The target is an HPt domain-containing protein from Desulfurobacterium.

Target sequence: MFDYSMDRLDKDRIKKAALDYLLSMEFDRDTAEMIANTGVENLKENIEELIQTLNGGDFQKAADVAHTIKGILWNMGLQEEGSLFKKVQLALLDGAPEDILKGSLVKALNSISK

Starting minibinder sequence: SVVERIFELLRPLLRNPDYTREEVFQTIRQVFRIIKQAEARGELEEDEVEDLEFLAARVLFYALDQLEDQEEEEQ

Structure prediction before any mutation:
């Protein structure tokens, strides 16, 4: 059984990375802040779905969600963190043993945690 | 209407990704600019502004994700 408390999510660091990225793309600050907030909410929704699909045993859907999380993180300027979720996606698609999958997931979740 | 114009700009981003990253950012910047101008002219209520801004931000993330999926084929 997998569990993750949203209180662990490092929203301030993620939001700052997204803000810096969007400002470099010539959005004004108010707009960039609103988009960054939306990105954090989008990330939260997908992390919840990832945990739910993993606990439900739907590993194909879990892999799809991990891929989405990677994309969200990369588009918010969190490239290393997104790459860790790509490894989770690949482990799920490859049918990796539970200990390998769990290790990959813990590492990926820790990378976006406080 | 201004709402119809915003939807016309956003609709292509929700289809197959035959756009570039630059086109996505240009379109989304234009949408936010239209929303701000329409708010200043009194053409949009506060809740309509919030709904449209939220929609535009979601479309931005969706379109960028679609583009990244295309780019991953060599990864």
């Amino acid at each position: 059984m997998f569990d993750y408390s949203m209180d662990r999510l490092d929203k301030d660091r993620i939001k700052k990375a997204a803000l810096d990225y969007l400002l470099s793309m010539e959005f004004d600050r108010d707009t960039a802040e609103m988009i960054a907030n939306t990105g954090v909410e989008n990330l939260k929704e997908n992390i919840e779905e990832l945990i739910q699909t993993l606990n439900g045993g739907d590993f194909q859907k879990a892999a799809d969600v991990a891929h989405t999380i990677k994309g969200i993180l990369w588009n918010m300027g969190l490239q290393e963190e997104g790459s860790l979720f790509k490894k989770v996606q690949l482990a799920l698609l490859d049918g990796a043993p539970e200990d390998i999958l769990k290790g990959s997931l813990v590492k990926a979740l820790n990378s976006i945690s406080k | 209407s201004v709402v119809e114009r915003i939807f016309e700009l956003l609709r292509p981003l929700l289809r197959n990704p035959d756009y570039t990253r630059e086109e996505v950012f240009q379109t989304i910047r234009q949408v936010f600019r239209i929303i701000k101008q329409a708010e200043a002219r009194g053409e949009l209520e506060e809740d309509e502004v919030e709904d449209l801004e939220f929609l535009a931000a979601r479309v931005l993330f969706y379109a960028l994700d679609q583009l990244e999926d295309q780019e991953e084929e060599e990864q």

Every structure and every effect on binding described here is computed, not measured in an experiment.

## Candidate 1: E72→Q

Q: The starting design is the first template, meaning the best design so far. Its E72, in helix 3, hydrogen-bonds to target H67 and forms a salt bridge with K70. Is predicted binding stronger or weaker with E72→Q?

A: Neither; about equal. Q72 only grazes target K70, W74 and K86, so the glutamate's bonds seem dispensable. The template keeps E72.

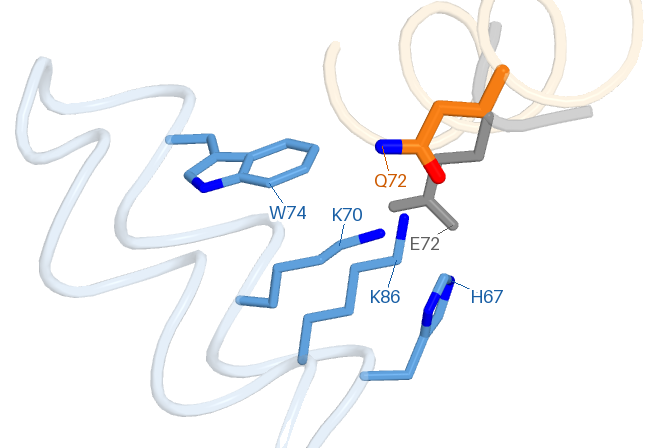
E72→Q near target H67, K70, W74 and K86, with the old side chain gray, the new one orange and target residues blue. Each close-up shows one of several predicted models, with close polar atoms joined by dashes; the text counts only contacts that most of the models share.

## Candidate 2: L60→I

Q: Binder L60, in helix 3, rests against target I35. Characterise the predicted outcome of L60→I.

A: Impaired binding is predicted, and L60 stays. The model cannot place this variant reliably. Isoleucine branches closer to the backbone, which may spoil the fit.

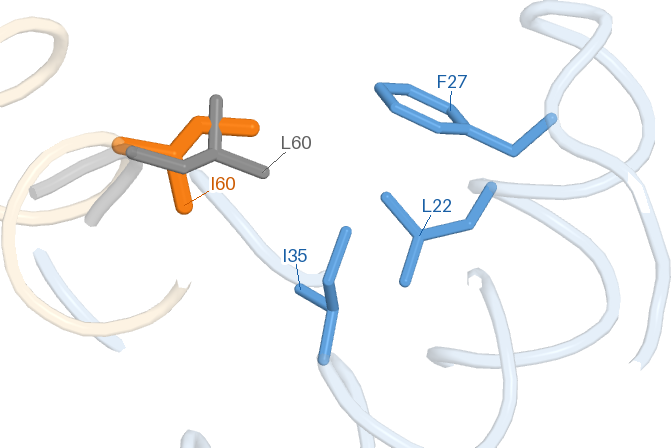
L60→I with target L22, F27 and I35.

## Candidate 3: R29→L

Q: Binder R29, in helix 2, hydrogen-bonds to the backbone of target M25 and lies against loop residues E26 and F27. Is R29→L predicted to harm or help?

A: Harmful, apparently, so R29 stays. No dependable pose emerges, but leucine's side chain cannot donate a hydrogen bond, a plausible cause.

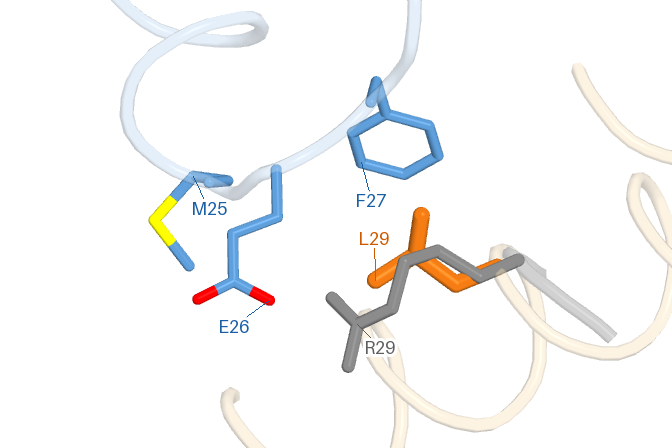
R29→L with target M25, E26 and F27.

## Candidate 4: R58→K

Q: In helix 3, binder R58 touches target T38, hydrogen-bonds to N42 and forms a salt bridge with E45. Does predicted binding survive R58→K intact?

A: Yes, intact. K58 merely brushes target T38 and N42, suggesting that arginine's polar bonds add little. The template is unchanged.

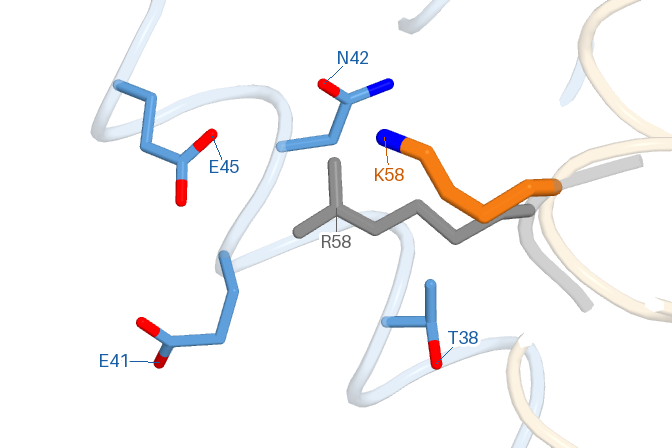
R58→K with target T38, E41, N42 and E45.

## Candidate 5: R58→Q

Q: R58→Q removes the charge from the binder residue contacting target T38, N42 and E45. Is predicted binding stronger or weaker?

A: Neither; about equal. Q58 keeps the contact with target T38 and the hydrogen bond to N42. The salt bridge, absent in both replacements, looks optional. R58 remains.

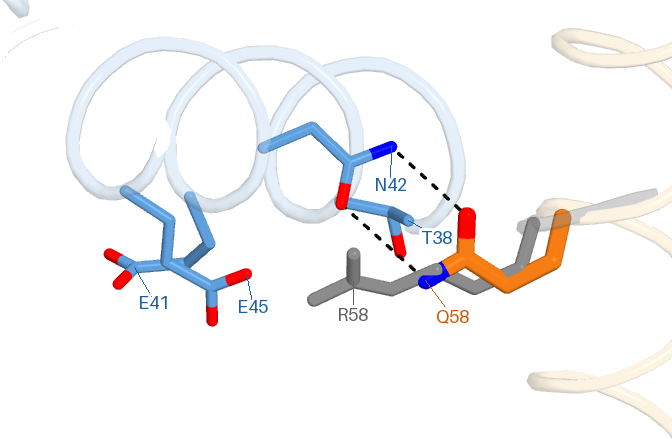
R58→Q with target T38, E41, N42 and E45.

## Candidate 6: D65→N

Q: Binder D65, in helix 3, lightly touches target H67, T68, G71 and N75. Characterise the predicted outcome of D65→N.

A: Predicted binding improves, and N65 enters the template. It has the same faint contacts plus one with target K70, which explains little. A neutral amide may be easier than a charged group to shield from water here.

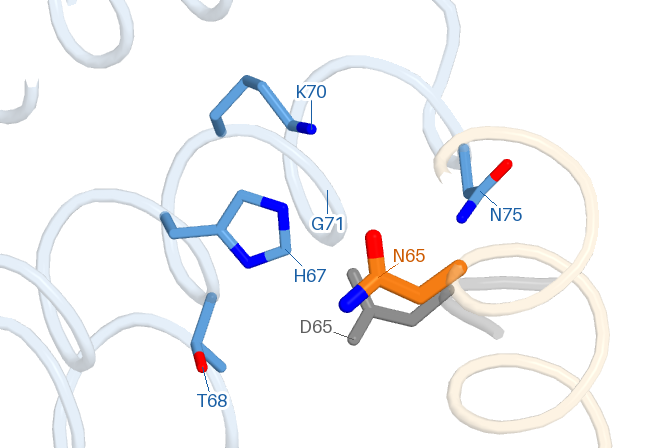
D65→N with target H67, T68, K70, G71 and N75.

## Candidate 7: D69→H

Q: In the new template, D69 of helix 3 hydrogen-bonds to target H67 and forms a salt bridge with K70. Is D69→H predicted to harm or help?

A: Neither, apparently. H69 leans on target H67 without either bond. Ring contact may compensate, or the bonds may matter little. D69 is retained.

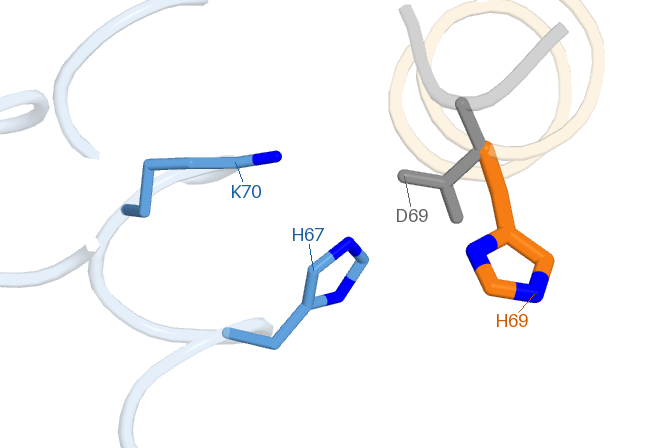
D69→H with target H67 and K70.

## Candidate 8: A57→I

Q: Binder A57, in helix 3, sits against target I35 and T38. Does predicted binding survive A57→I intact?

A: Yes, and it improves, so I57 joins N65 in the template. Isoleucine keeps both contacts and reaches target M34, probably filling hydrophobic space that alanine leaves empty. The gain comes despite losses elsewhere: binder F32's contact with target I35, K36's hydrogen bond to T31 and R58's salt bridge with E45.

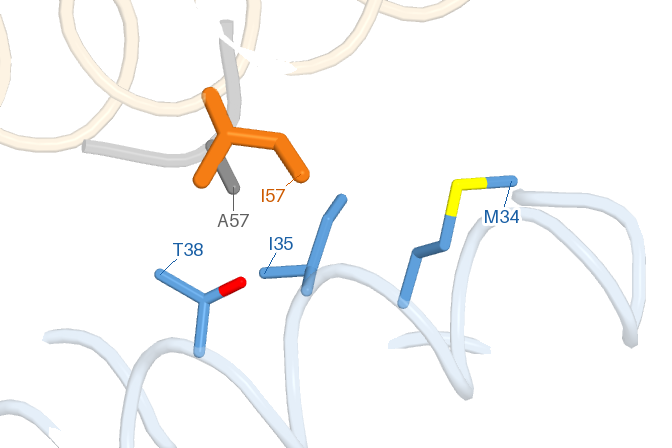
A57→I with target M34, I35 and T38.

## Candidate 9: N65→D

Q: Binder N65 now skims target G71 and N75. Is predicted binding stronger or weaker with N65→D, which restores the original residue?

A: Weaker, so N65 stays. D65 has only a faint contact with target N75. The amide's advantage thus holds with I57 present, again suggesting that charge is unwelcome here.

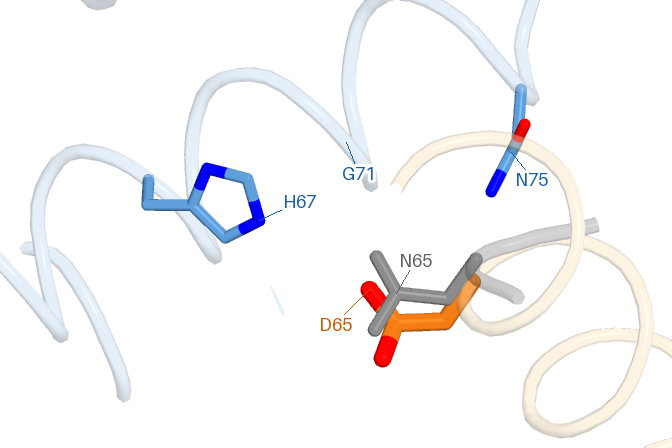
N65→D with target H67, G71 and N75.

## Candidate 10: F25→W

Q: Binder F25, in helix 2, nestles against target M25 and F27. Characterise the predicted outcome of F25→W.

A: Predicted binding is impaired, although W25 keeps both contacts and adds target L22. The contacts do not explain the loss; the larger ring may fit awkwardly. F25 is kept.

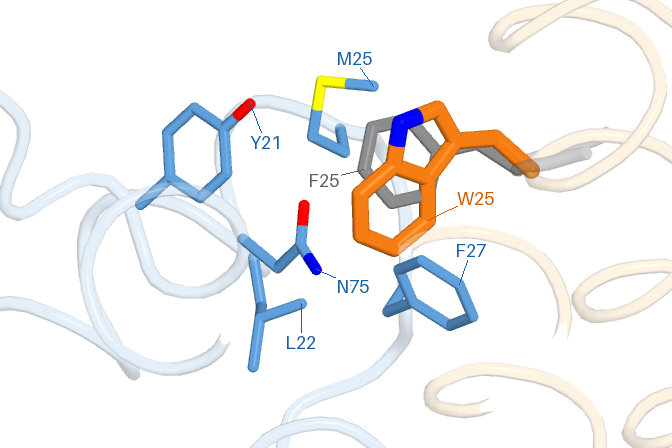
F25→W with target Y21, L22, M25, F27 and N75.

## Candidate 11: L64→F

Q: Binder L64, in helix 3, lies against target N75. Is L64→F predicted to harm or help?

A: Neither, apparently. F64 also rests on target N75. Binder F61 gains a contact with target I72, while binder R21 loses its hydrogen bond to N75, perhaps an even trade. L64 stays.

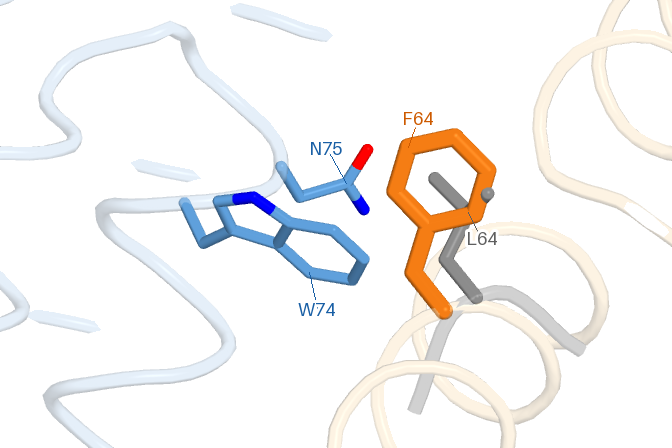
L64→F with target W74 and N75.

## Candidate 12: R21→G

Q: Binder R21, in helix 2, hydrogen-bonds to target N75. Does predicted binding survive R21→G intact?

A: No, it weakens, and R21 stays. G21 makes no lasting target contact, though binder F61 picks up target M76. Candidate 11 loses the same hydrogen bond without net cost, so glycine's tendency to loosen helices may contribute.

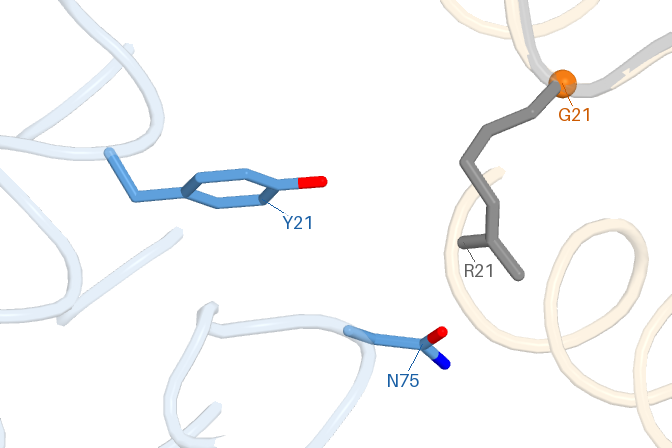
R21→G with target Y21 and N75.

## Candidate 13: N65→K

Q: N65→K puts a long, positive side chain where the binder grazes target G71 and N75. Is predicted binding stronger or weaker?

A: Weaker. K65 brushes target H67 and T68 instead. With both charges faring worse than asparagine, this position seems to prefer a compact, neutral group. N65 remains.

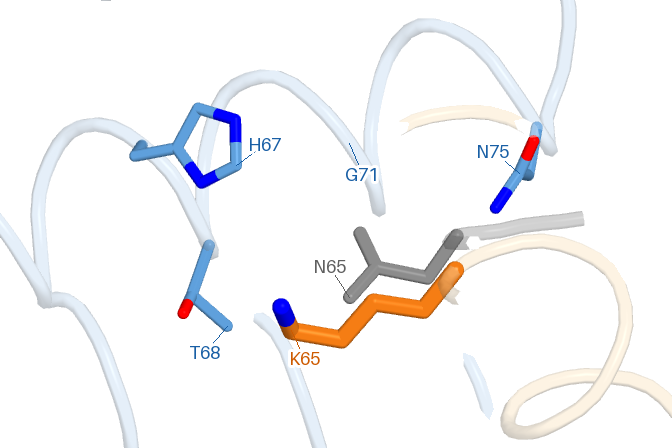
N65→K with target H67, T68, G71 and N75.

## Candidate 14: R29→M

Q: Binder R29 still hydrogen-bonds to the target's M25 backbone and touches E26 and F27. Characterise the predicted outcome of R29→M.

A: Impaired binding is predicted. M29 retains only the contact with target F27. Methionine is longer and more flexible than leucine but equally unable to supply the hydrogen bond, which probably matters. The template keeps R29.

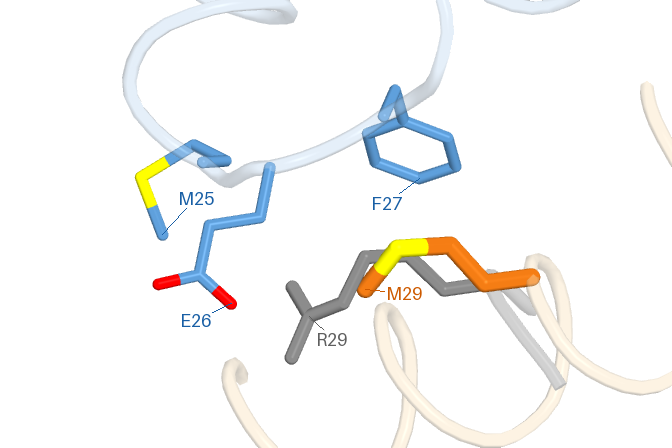
R29→M with target M25, E26 and F27.

## Candidate 15: E23→D

Q: Binder E23, in helix 2, has no consistent contact with the target. Is E23→D predicted to harm or help?

A: Neither, apparently. D23 also stays clear of the target and preserves the charge, so the interface presumably feels little difference. E23 is retained.

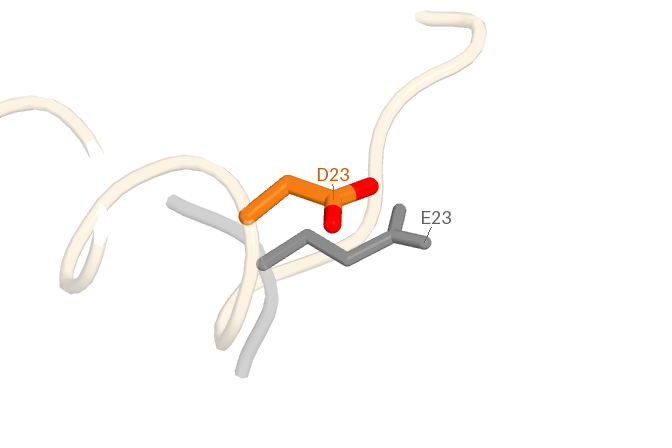
E23→D, with no target residue close enough to be drawn.

## Candidate 16: K36→I

Q: Binder K36, in helix 2, forms a salt bridge with D28 in a target loop. Does predicted binding survive K36→I intact?

A: No, it weakens sharply, and K36 stays. I36 has no persistent target contact. A short, nonpolar side chain cannot pair with aspartate, and losing that attraction is a likely cause.

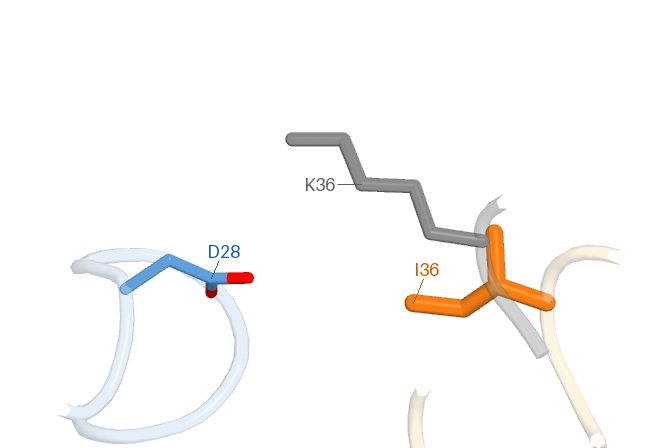
K36→I with target D28.

## Candidate 17: E68→N

Q: Binder E68, in helix 3, lies against target W74. Is predicted binding stronger or weaker with E68→N?

A: Much stronger, and N68 enters the template. It keeps the contact with target W74 and adds a hydrogen bond to N75. Binder E72 also settles against W74, while hydrogen bonds from binder R21 to target N75 and from E72 to H67 disappear. The shorter, neutral amide probably suits the tryptophan's surface better than a carboxylate does, while pairing well with N75.

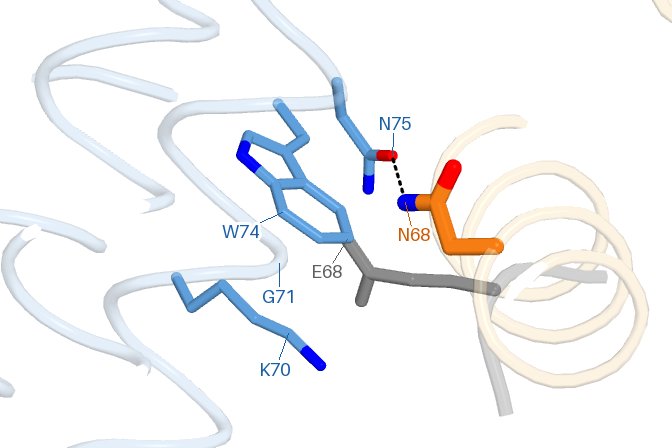
E68→N with target K70, G71, W74 and N75.

## The resulting design

The best design overall carries A57→I, D65→N and E68→N. It is predicted to bind far better than the starting design, with a confidently modelled interface.

Final sequence: SVVERIFELLRPLLRNPDYTREEVFQTIRQVFRIIKQAEARGELEEDEVEDLEFLAIRVLFYALNQLNDQEEEEQ

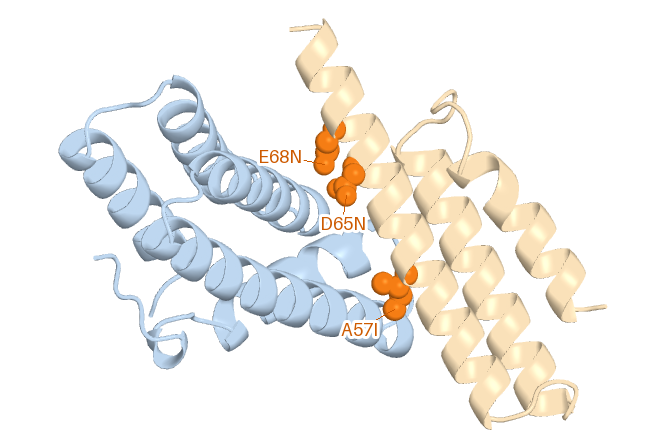
The final complex, with the target pale blue, the binder pale orange and side chains that differ from the start as orange spheres.

The predictions favor a well-fitted hydrophobic core. Binder F25 and I28 meet target F27, with F25 also covering Y21 and M25. Binder F32, I57, L60 and F61 cover the target helix bearing T31, M34, I35, T38 and G39. Isoleucine beats alanine at 57, but tryptophan at 25 and isoleucine at 60 are best avoided.

Near target W74 and N75, the predictions favor short, neutral amides at binder positions 65 and 68, both of which hydrogen-bond to N75 in the final model. Aspartate or lysine at 65 and glutamate at 68 do worse.

They also favor keeping binder R29, which bonds to the target's M25 backbone, and K36 over nonpolar replacements, and avoiding glycine at 21. K36's salt bridge with target D28 is not among the final model's main contacts, however, so its role is less certain. Binder positions 23, 58, 64, 69 and 72 tolerate the changes tried, with no clear predicted gain.